The target was a Streptomyces protein annotated as containing a putative restriction endonuclease domain.

Target sequence: MSVAATDHTGPWTVDQVLALPEDRTTRYELLGESLVMSPAPGLRHQRASRRLANILEAAAHAAGAPVEVLEAVNVTLPSGLVVPDIVVVDKAAATEDIVSIDADAVQLVVELVSPGNKTMDRKFKPMLYAEAAVPYFWRLEFDPAPRLIVSELDSGRYVESTTALAGAMTRIDAPFPVDIDPAGLPRQ

Starting binder, a 90-residue miniprotein: MKVKEFFEKAKDLFKEWIREDEDHDFFFMMDNNADGTKLLRGFMLIDDDEDGDEYLYEIEFFFDKNGELEKIRKYFYVNGELVELELEFE

Predicted complex (target, then binder):
Amino acid sequence: MSVAATDHTGPWTVDQVLALPEDRTTRYELLGESLVMSPAPGLRHQRASRRLANILEAAAHAAGAPVEVLEAVNVTLPSGLVVPDIVVVDKAAATEDIVSIDADAVQLVVELVSPGNKTMDRKFKPMLYAEAAVPYFWRLEFDPAPRLIVSELDSGRYVESTTALAGAMTRIDAPFPVDIDPAGLPRQ
Amino acid sequence: MKVKEFFEKAKDLFKEWIREDEDHDFFFMMDNNADGTKLLRGFMLIDDDEDGDEYLYEIEFFFDKNGELEKIRKYFYVNGELVELELEFE
């Protein structure tokens, strides 16, 4: 946990959170003026994130989609600063030396639900992404078996359109065509 | 008070409140008010594996302008409904 975070006085701003030193055990996000401190993801989470990001990148390339797939980057929202597990962003917005991406360049956010972040990933973050008009939101649940819940924005809220269950290939058509079987994502 | 002591106290209270064999991560939200007071909120969500009930545990720690813990509120929710509220003063 950062000394700078612990010694801070007064309400937090996005620039102040971006200026925090890296902390390998704690992820910092900003919701309104509240600093959110959550544990860094474990190995199962990181393994699944890399594999899913690779699948998305390969599918985006095959579709000729002008996007980049990034993991754990800062995204600036109208209401704060978040660090989604995976984002698919317009390629033109992913330039060198930037420290954060504006949400208006984000096509898809994927959250991988961990034990310490269930409320954040299931409840708070989807509301924030919907307010930011992010077109697609996916959530990967690990337990009791891996499953990917696929949602799209409709009239200011996400509507679940597909659930990909472990053990079968599921086609998801937006933001670009991709085939996913969640069974292999967390596997050691 | 050092913030590490602050967060360790919060973790200890969660461990006392929930069952001893749970190895759950907690997330925290920290509000720093302009008047120098602080509010720390800790959260833990637990799903019932069998039938999908959601249990949410929330603890609020209120710190005065001098960094001294002033009071604690504990909230217990089942499926989004508040079931128990407890207030403690320091």

The site ran along an exposed target strand, S34 to S38, with the loop around H8 and G10 at one end and a helix carrying K118, T119 and R122 near the other. The binder's first strand paired with the target strand through backbone hydrogen bonds. All structures and outcomes here were computed, and none was tested experimentally. Each candidate carried one or more swaps in the binder and was compared with the reference, the best design up to that point.

## Candidate 1: around the first strand

D25->A, F27->I, F28->I and M30->A were predicted to diminish binding greatly. No reliable pose emerged. Binder F27 had rested against target V36, S38, T119 and M120, and D25 against P39, while F28 and M30 paired with the target backbone. Smaller side chains may have left too little packing.

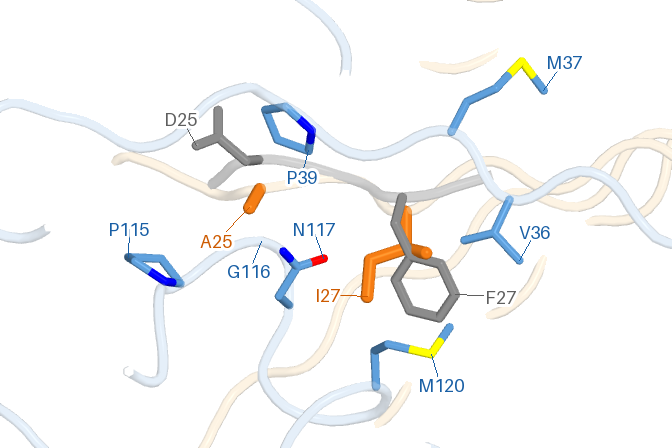
F27->I and D25->A overlaid on the earlier pose near target V36, P39 and M120, with old side chains gray, new ones orange and target residues blue. Dashes in these pictures mark polar contacts in a single prediction; the description keeps to bonds found in a majority of the models.

## Candidate 2: positions 27, 28, 29 and 45

Predicted binding fell steeply with F27->N, F28->A, M29->K and L45->F. The binder could not be placed with confidence. Two hydrophobic residues facing the target had turned polar, including M29, which had touched target L31 and V36. That was a plausible cause, though no swap was isolated.

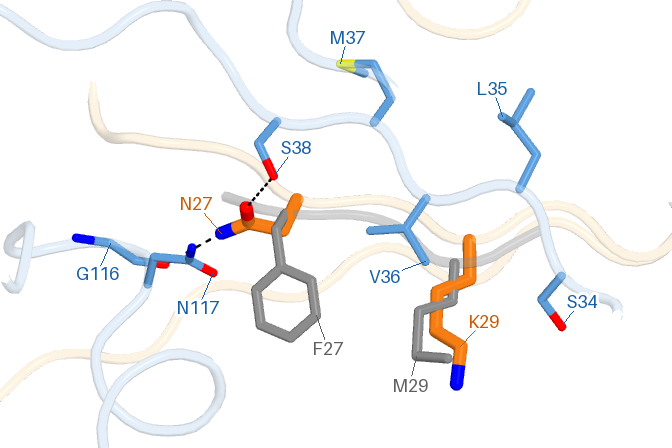
F27->N and M29->K beside target V36, M37 and S38.

## Candidate 3: position 31

D31->A alone was predicted to diminish binding severely, leaving no dependable pose. The aspartate had hydrogen-bonded to target S34, which alanine's side chain cannot do. That bond may have helped hold the paired strands in register.

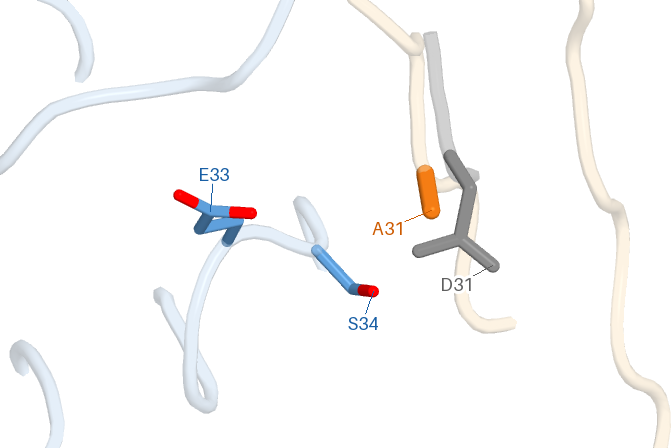
D31->A near target E33 and S34.

## Candidate 4: position 45

L45->Q, in the second strand, was predicted to boost binding. Leucine had leaned on target K118 and T119. Glutamine kept the K118 contact and hydrogen-bonded to T119, suggesting that an amide suited this polar helix face. Binder K4 also gained a bond to target T25. This became the reference.

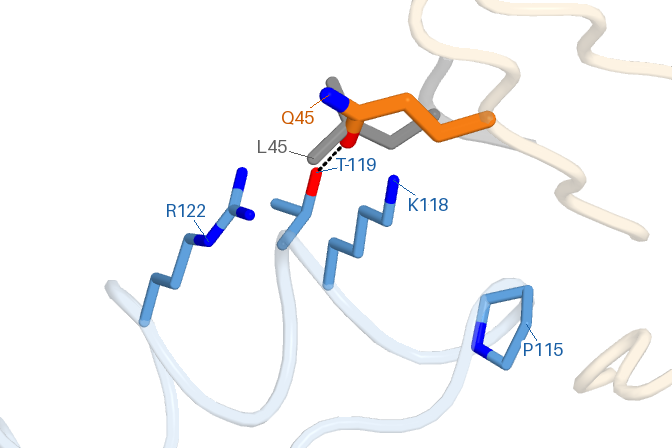
L45->Q against target K118 and T119.

## Candidate 5: position 30

M30->L left predicted binding essentially unchanged. Like methionine, leucine touched target W12 and kept the backbone bond to L35, against which it also packed. Either hydrophobic side chain seemed to serve, and M30 stayed.

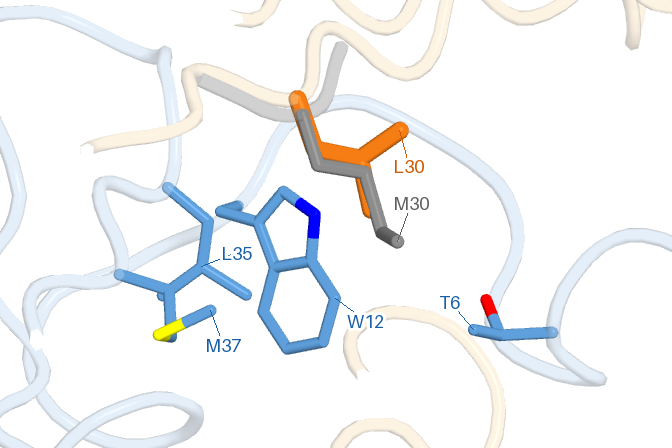
M30->L beside target W12 and L35.

## Candidate 6: position 32

A boost in predicted binding came from N32->S. Asparagine had bonded to target H8 and touched G10 and W12, whereas serine simply hydrogen-bonded to the G10 backbone. Farther away, binder F27 gained a backbone bond to target G116 and contacts with T119 and F124, though V3 and K4 each lost a contact. The smaller residue perhaps let the strand settle better, and it was carried forward.

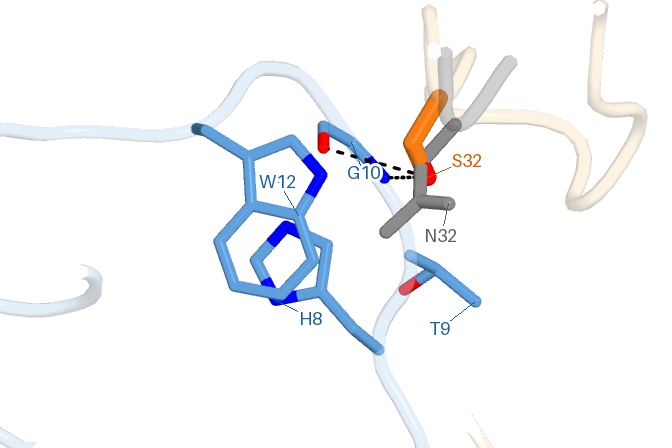
N32->S by target H8, G10 and W12.

## Candidate 7: loop positions

Together, F26->L, F27->P, A34->L and D49->Y were predicted to boost binding. Binder positions 26, 34 and 49 had made little contact. Now L26 met target G116, L34 covered G10 and P11, and Y49 lay against D143 and P144, bonding to the D143 backbone.

Proline at 27 sat on target S38, P39 and M120 but gave up the G116 backbone bond, and binder Q45 lost its bond to T119. The wider footprint may have outweighed those losses, but no swap could be credited alone. All four entered the reference.

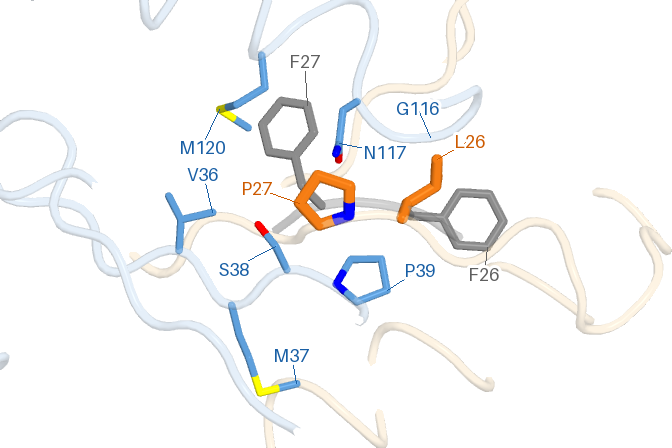
F27->P and F26->L near target S38, P39, G116 and M120.

## Candidate 8: positions 25, 27, 30 and 43

D25->W, P27->Y, M30->L and F43->M were predicted to diminish binding sharply. Tryptophan spread beyond target P39 toward P41 and N117, but the pose shifted. Position 43 lost target T119 and F124, and binder V3 and F7 lost W12 and L35, respectively. The bulkier loop may have levered the binder out of place.

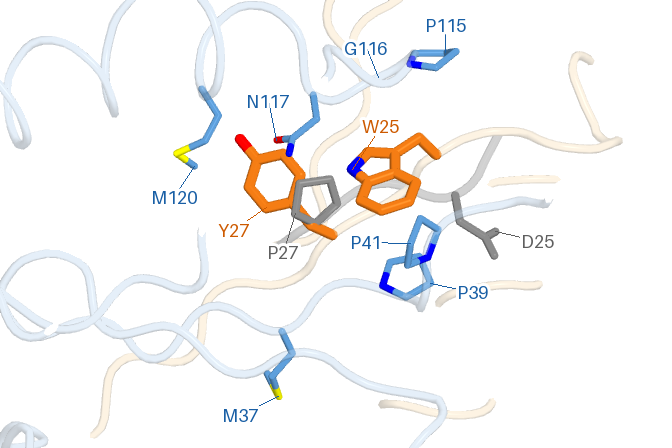
P27->Y and D25->W near target P39, P41 and N117.

## Candidate 9: position 29

M29->I made no appreciable difference to predicted binding. Isoleucine gave up target S34 but still reached V36, M120 and F124, apparently covering that hydrophobic patch well enough. The reference kept methionine.

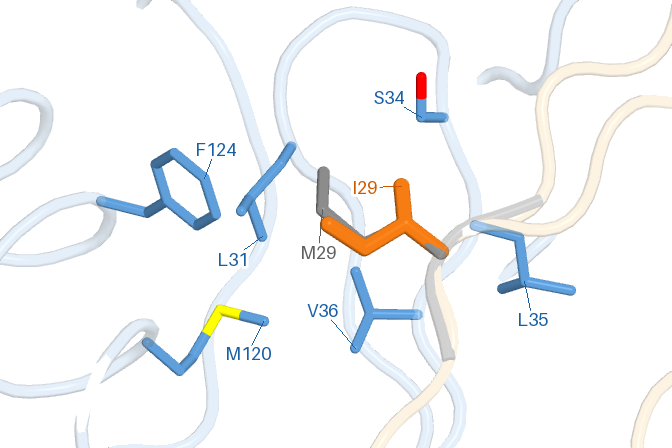
M29->I facing target V36, M120 and F124.

## Candidate 10: position 30

With M30->R, predicted binding dropped drastically. No convincing pose remained. Methionine had packed against target W12, and since leucine had been tolerated, the likely problem was a long, charged side chain in a hydrophobic spot.

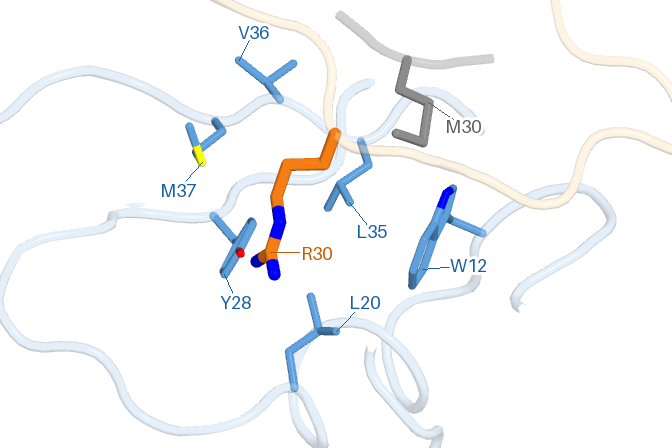
M30->R overlaid on the earlier pose near target W12, L35 and M37.

## Candidate 11: position 32

S32->F was predicted to diminish binding. In place of serine's lone bond to target G10, phenylalanine made a backbone bond there and touched A5, H8, W12 and L35. However, binder V3 lost target W12 and binder F7 lost L35. The ring seemed to take over surface that the binder's helix already used.

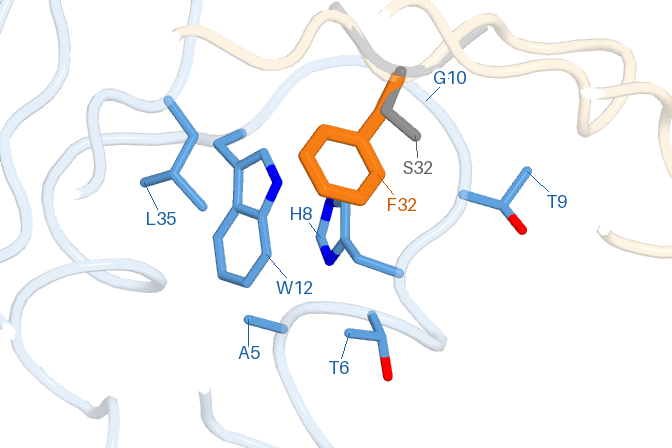
S32->F among target H8, G10, W12 and L35.

## Candidate 12: positions 8, 29, 32 and 56

The combination of E8->D, M29->K, S32->L and L56->E was predicted to diminish binding heavily. It gave no trustworthy pose. Binder E8 and L56 had only grazed the target, so suspicion fell more on lysine facing target V36, M120 and F124, and on losing serine's bond to G10.

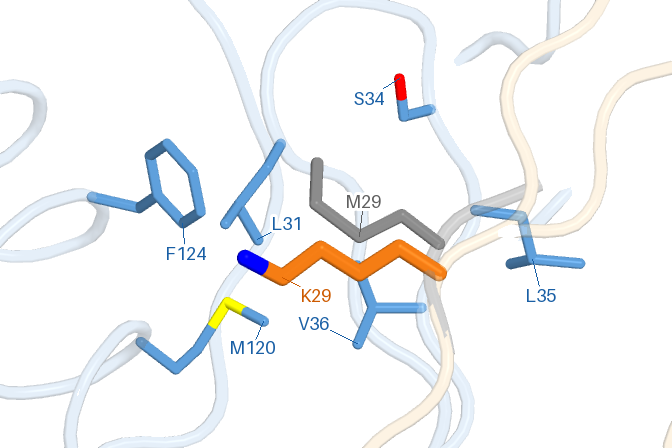
M29->K overlaid on the earlier pose near target V36, M120 and F124.

## Candidate 13: positions 7, 26, 32 and 49

Modelled binding declined with F7->K, L26->W, S32->Q and Y49->L. Binder F7 had covered target L35, V36 and M37; lysine retained only M37 and bonded to T26. Leucine at 49 lost target D143, and tryptophan at 26 reached nothing new. Glutamine added contacts with target H8 and W12, but binder K38 lost its H8 bond. The losses evidently outweighed the gains.

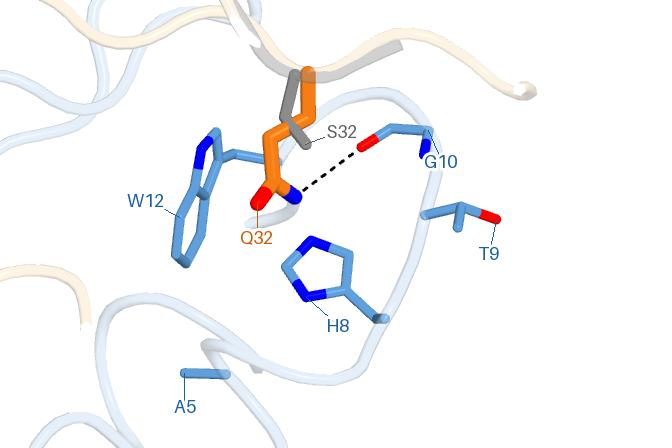
S32->Q beside target H8, G10 and W12.

## Candidate 14: position 31

D31->Y was predicted to diminish binding by a wide margin. Tyrosine touched target S34 without forming aspartate's hydrogen bond. With both a small and a large replacement faring poorly, the polar interaction looked more important than size.

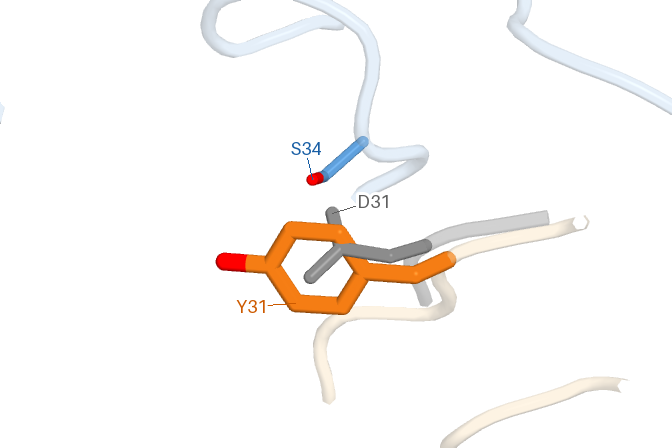
D31->Y next to target S34.

## Candidate 15: positions 3, 30, 41 and 43

V3->I, M30->L, R41->T and F43->M lowered predicted binding. Positions 3 and 30 both lost target W12, position 43 lost T119, and position 41 gave up a faint touch on S34. Binder F7 also came away from target L35 and M37. M30->L had been neutral alone earlier, pointing to the other swaps or the combination.

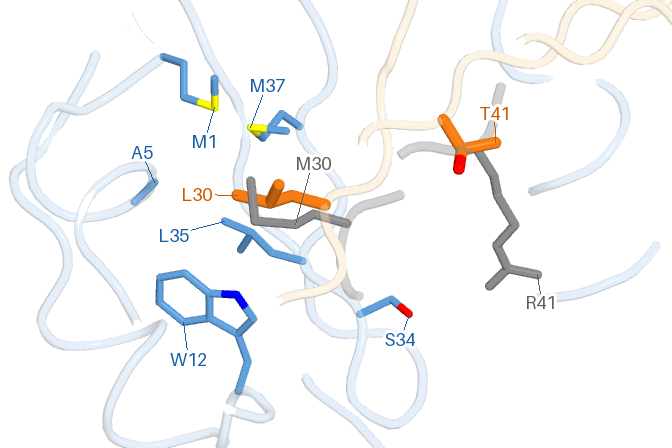
M30->L and R41->T near target W12, S34 and L35.

## Candidate 16: position 27

P27->I was predicted to diminish binding. Isoleucine kept target S38 and M120 and traded P39 for G116 and N117, while binder L26 and F43 lost G116 and T119, respectively. Two hydrogen bonds appeared elsewhere, so the contacts gave no clear explanation. Proline's rigidity may have helped shape the loop.

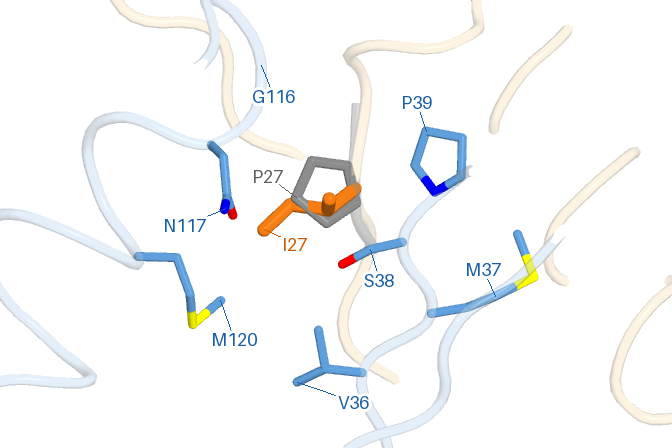
P27->I near target S38, P39, G116 and M120.

## Candidate 17: positions 27, 28, 31 and 56

A large loss of predicted binding followed P27->L, F28->W, D31->L and L56->N. Tryptophan added packing on target M37, and position 56 still scarcely reached the target. But position 27 lost target P39, binder M29 lost M120, and leucine at 31 touched target E33 instead of bonding to S34, echoing the earlier replacements of D31.

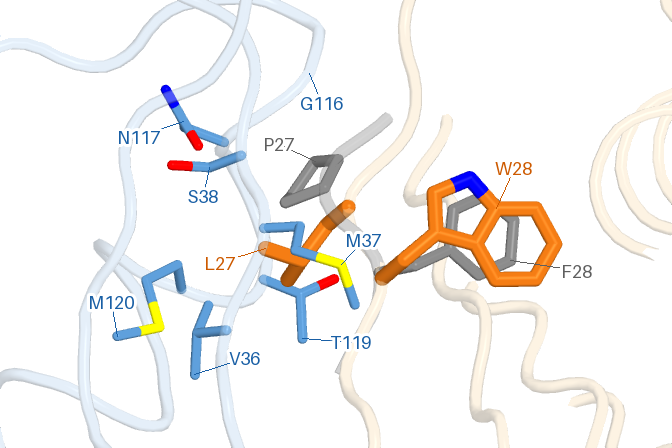
P27->L and F28->W beside target M37, S38 and M120.

## Candidate 18: position 36

G36->L was predicted to diminish binding dramatically. No credible pose was found. This second-strand glycine had only brushed target T9, so lost contacts explained little. Leucine may have crowded the target loop or strained a backbone shape that needed glycine.

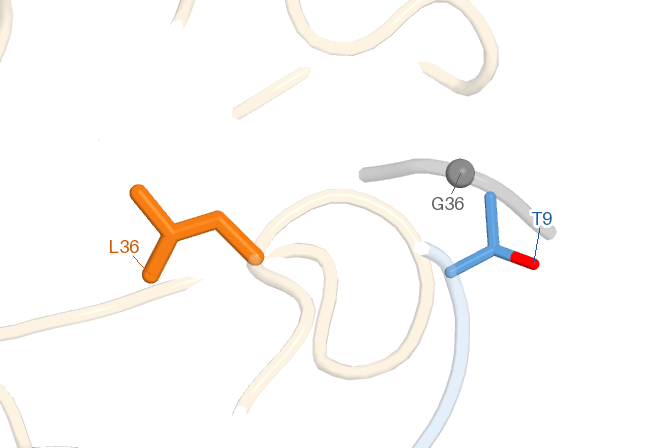
G36->L overlaid on the earlier pose near target T9.

## The resulting design

Candidate 7 was the best overall, carrying F26->L, F27->P, N32->S, A34->L, L45->Q and D49->Y. Its interface was modelled with confidence, and its predicted binding was far better than the starting design's.

Final sequence: MKVKEFFEKAKDLFKEWIREDEDHDLPFMMDSNLDGTKLLRGFMQIDDYEDGDEYLYEIEFFFDKNGELEKIRKYFYVNGELVELELEFE

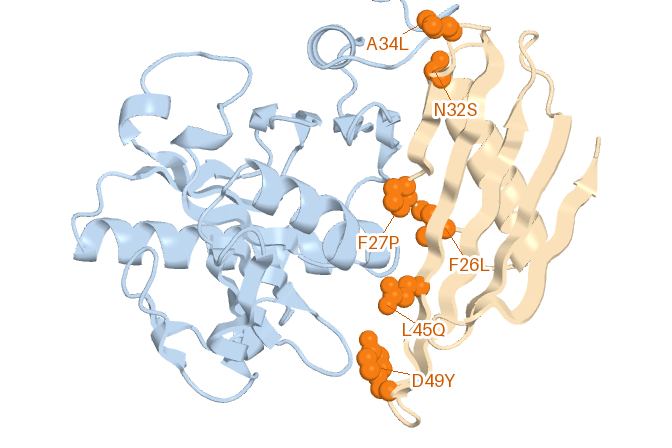
The whole final complex, with the target pale blue, the binder pale orange and side chains that differ from the start as orange spheres.

## What this target wants

The predictions favored a binder strand paired with target L35 and M37 through positions 28 and 30, with hydrophobic side chains around it. Methionine or isoleucine served at 29, facing target V36, M120 and F124, and methionine or leucine at 30, facing W12. Binder F7 and F43 extended this packing. Polar residues were favored at the margins: aspartate at 31 for target S34, a small serine at 32 for G10, and glutamine at 45 beside K118. Binder D47 formed salt bridges with target K118 and R122.

Loop residues L26, P27, L34 and Y49 were favored as a group, with proline preferred over isoleucine at 27. The predictions argued against replacing D31 or G36, putting positive charge at 30 and probably 29, and adding bulk at 32. Extra contacts from one large side chain tended not to pay when they displaced contacts the binder already had.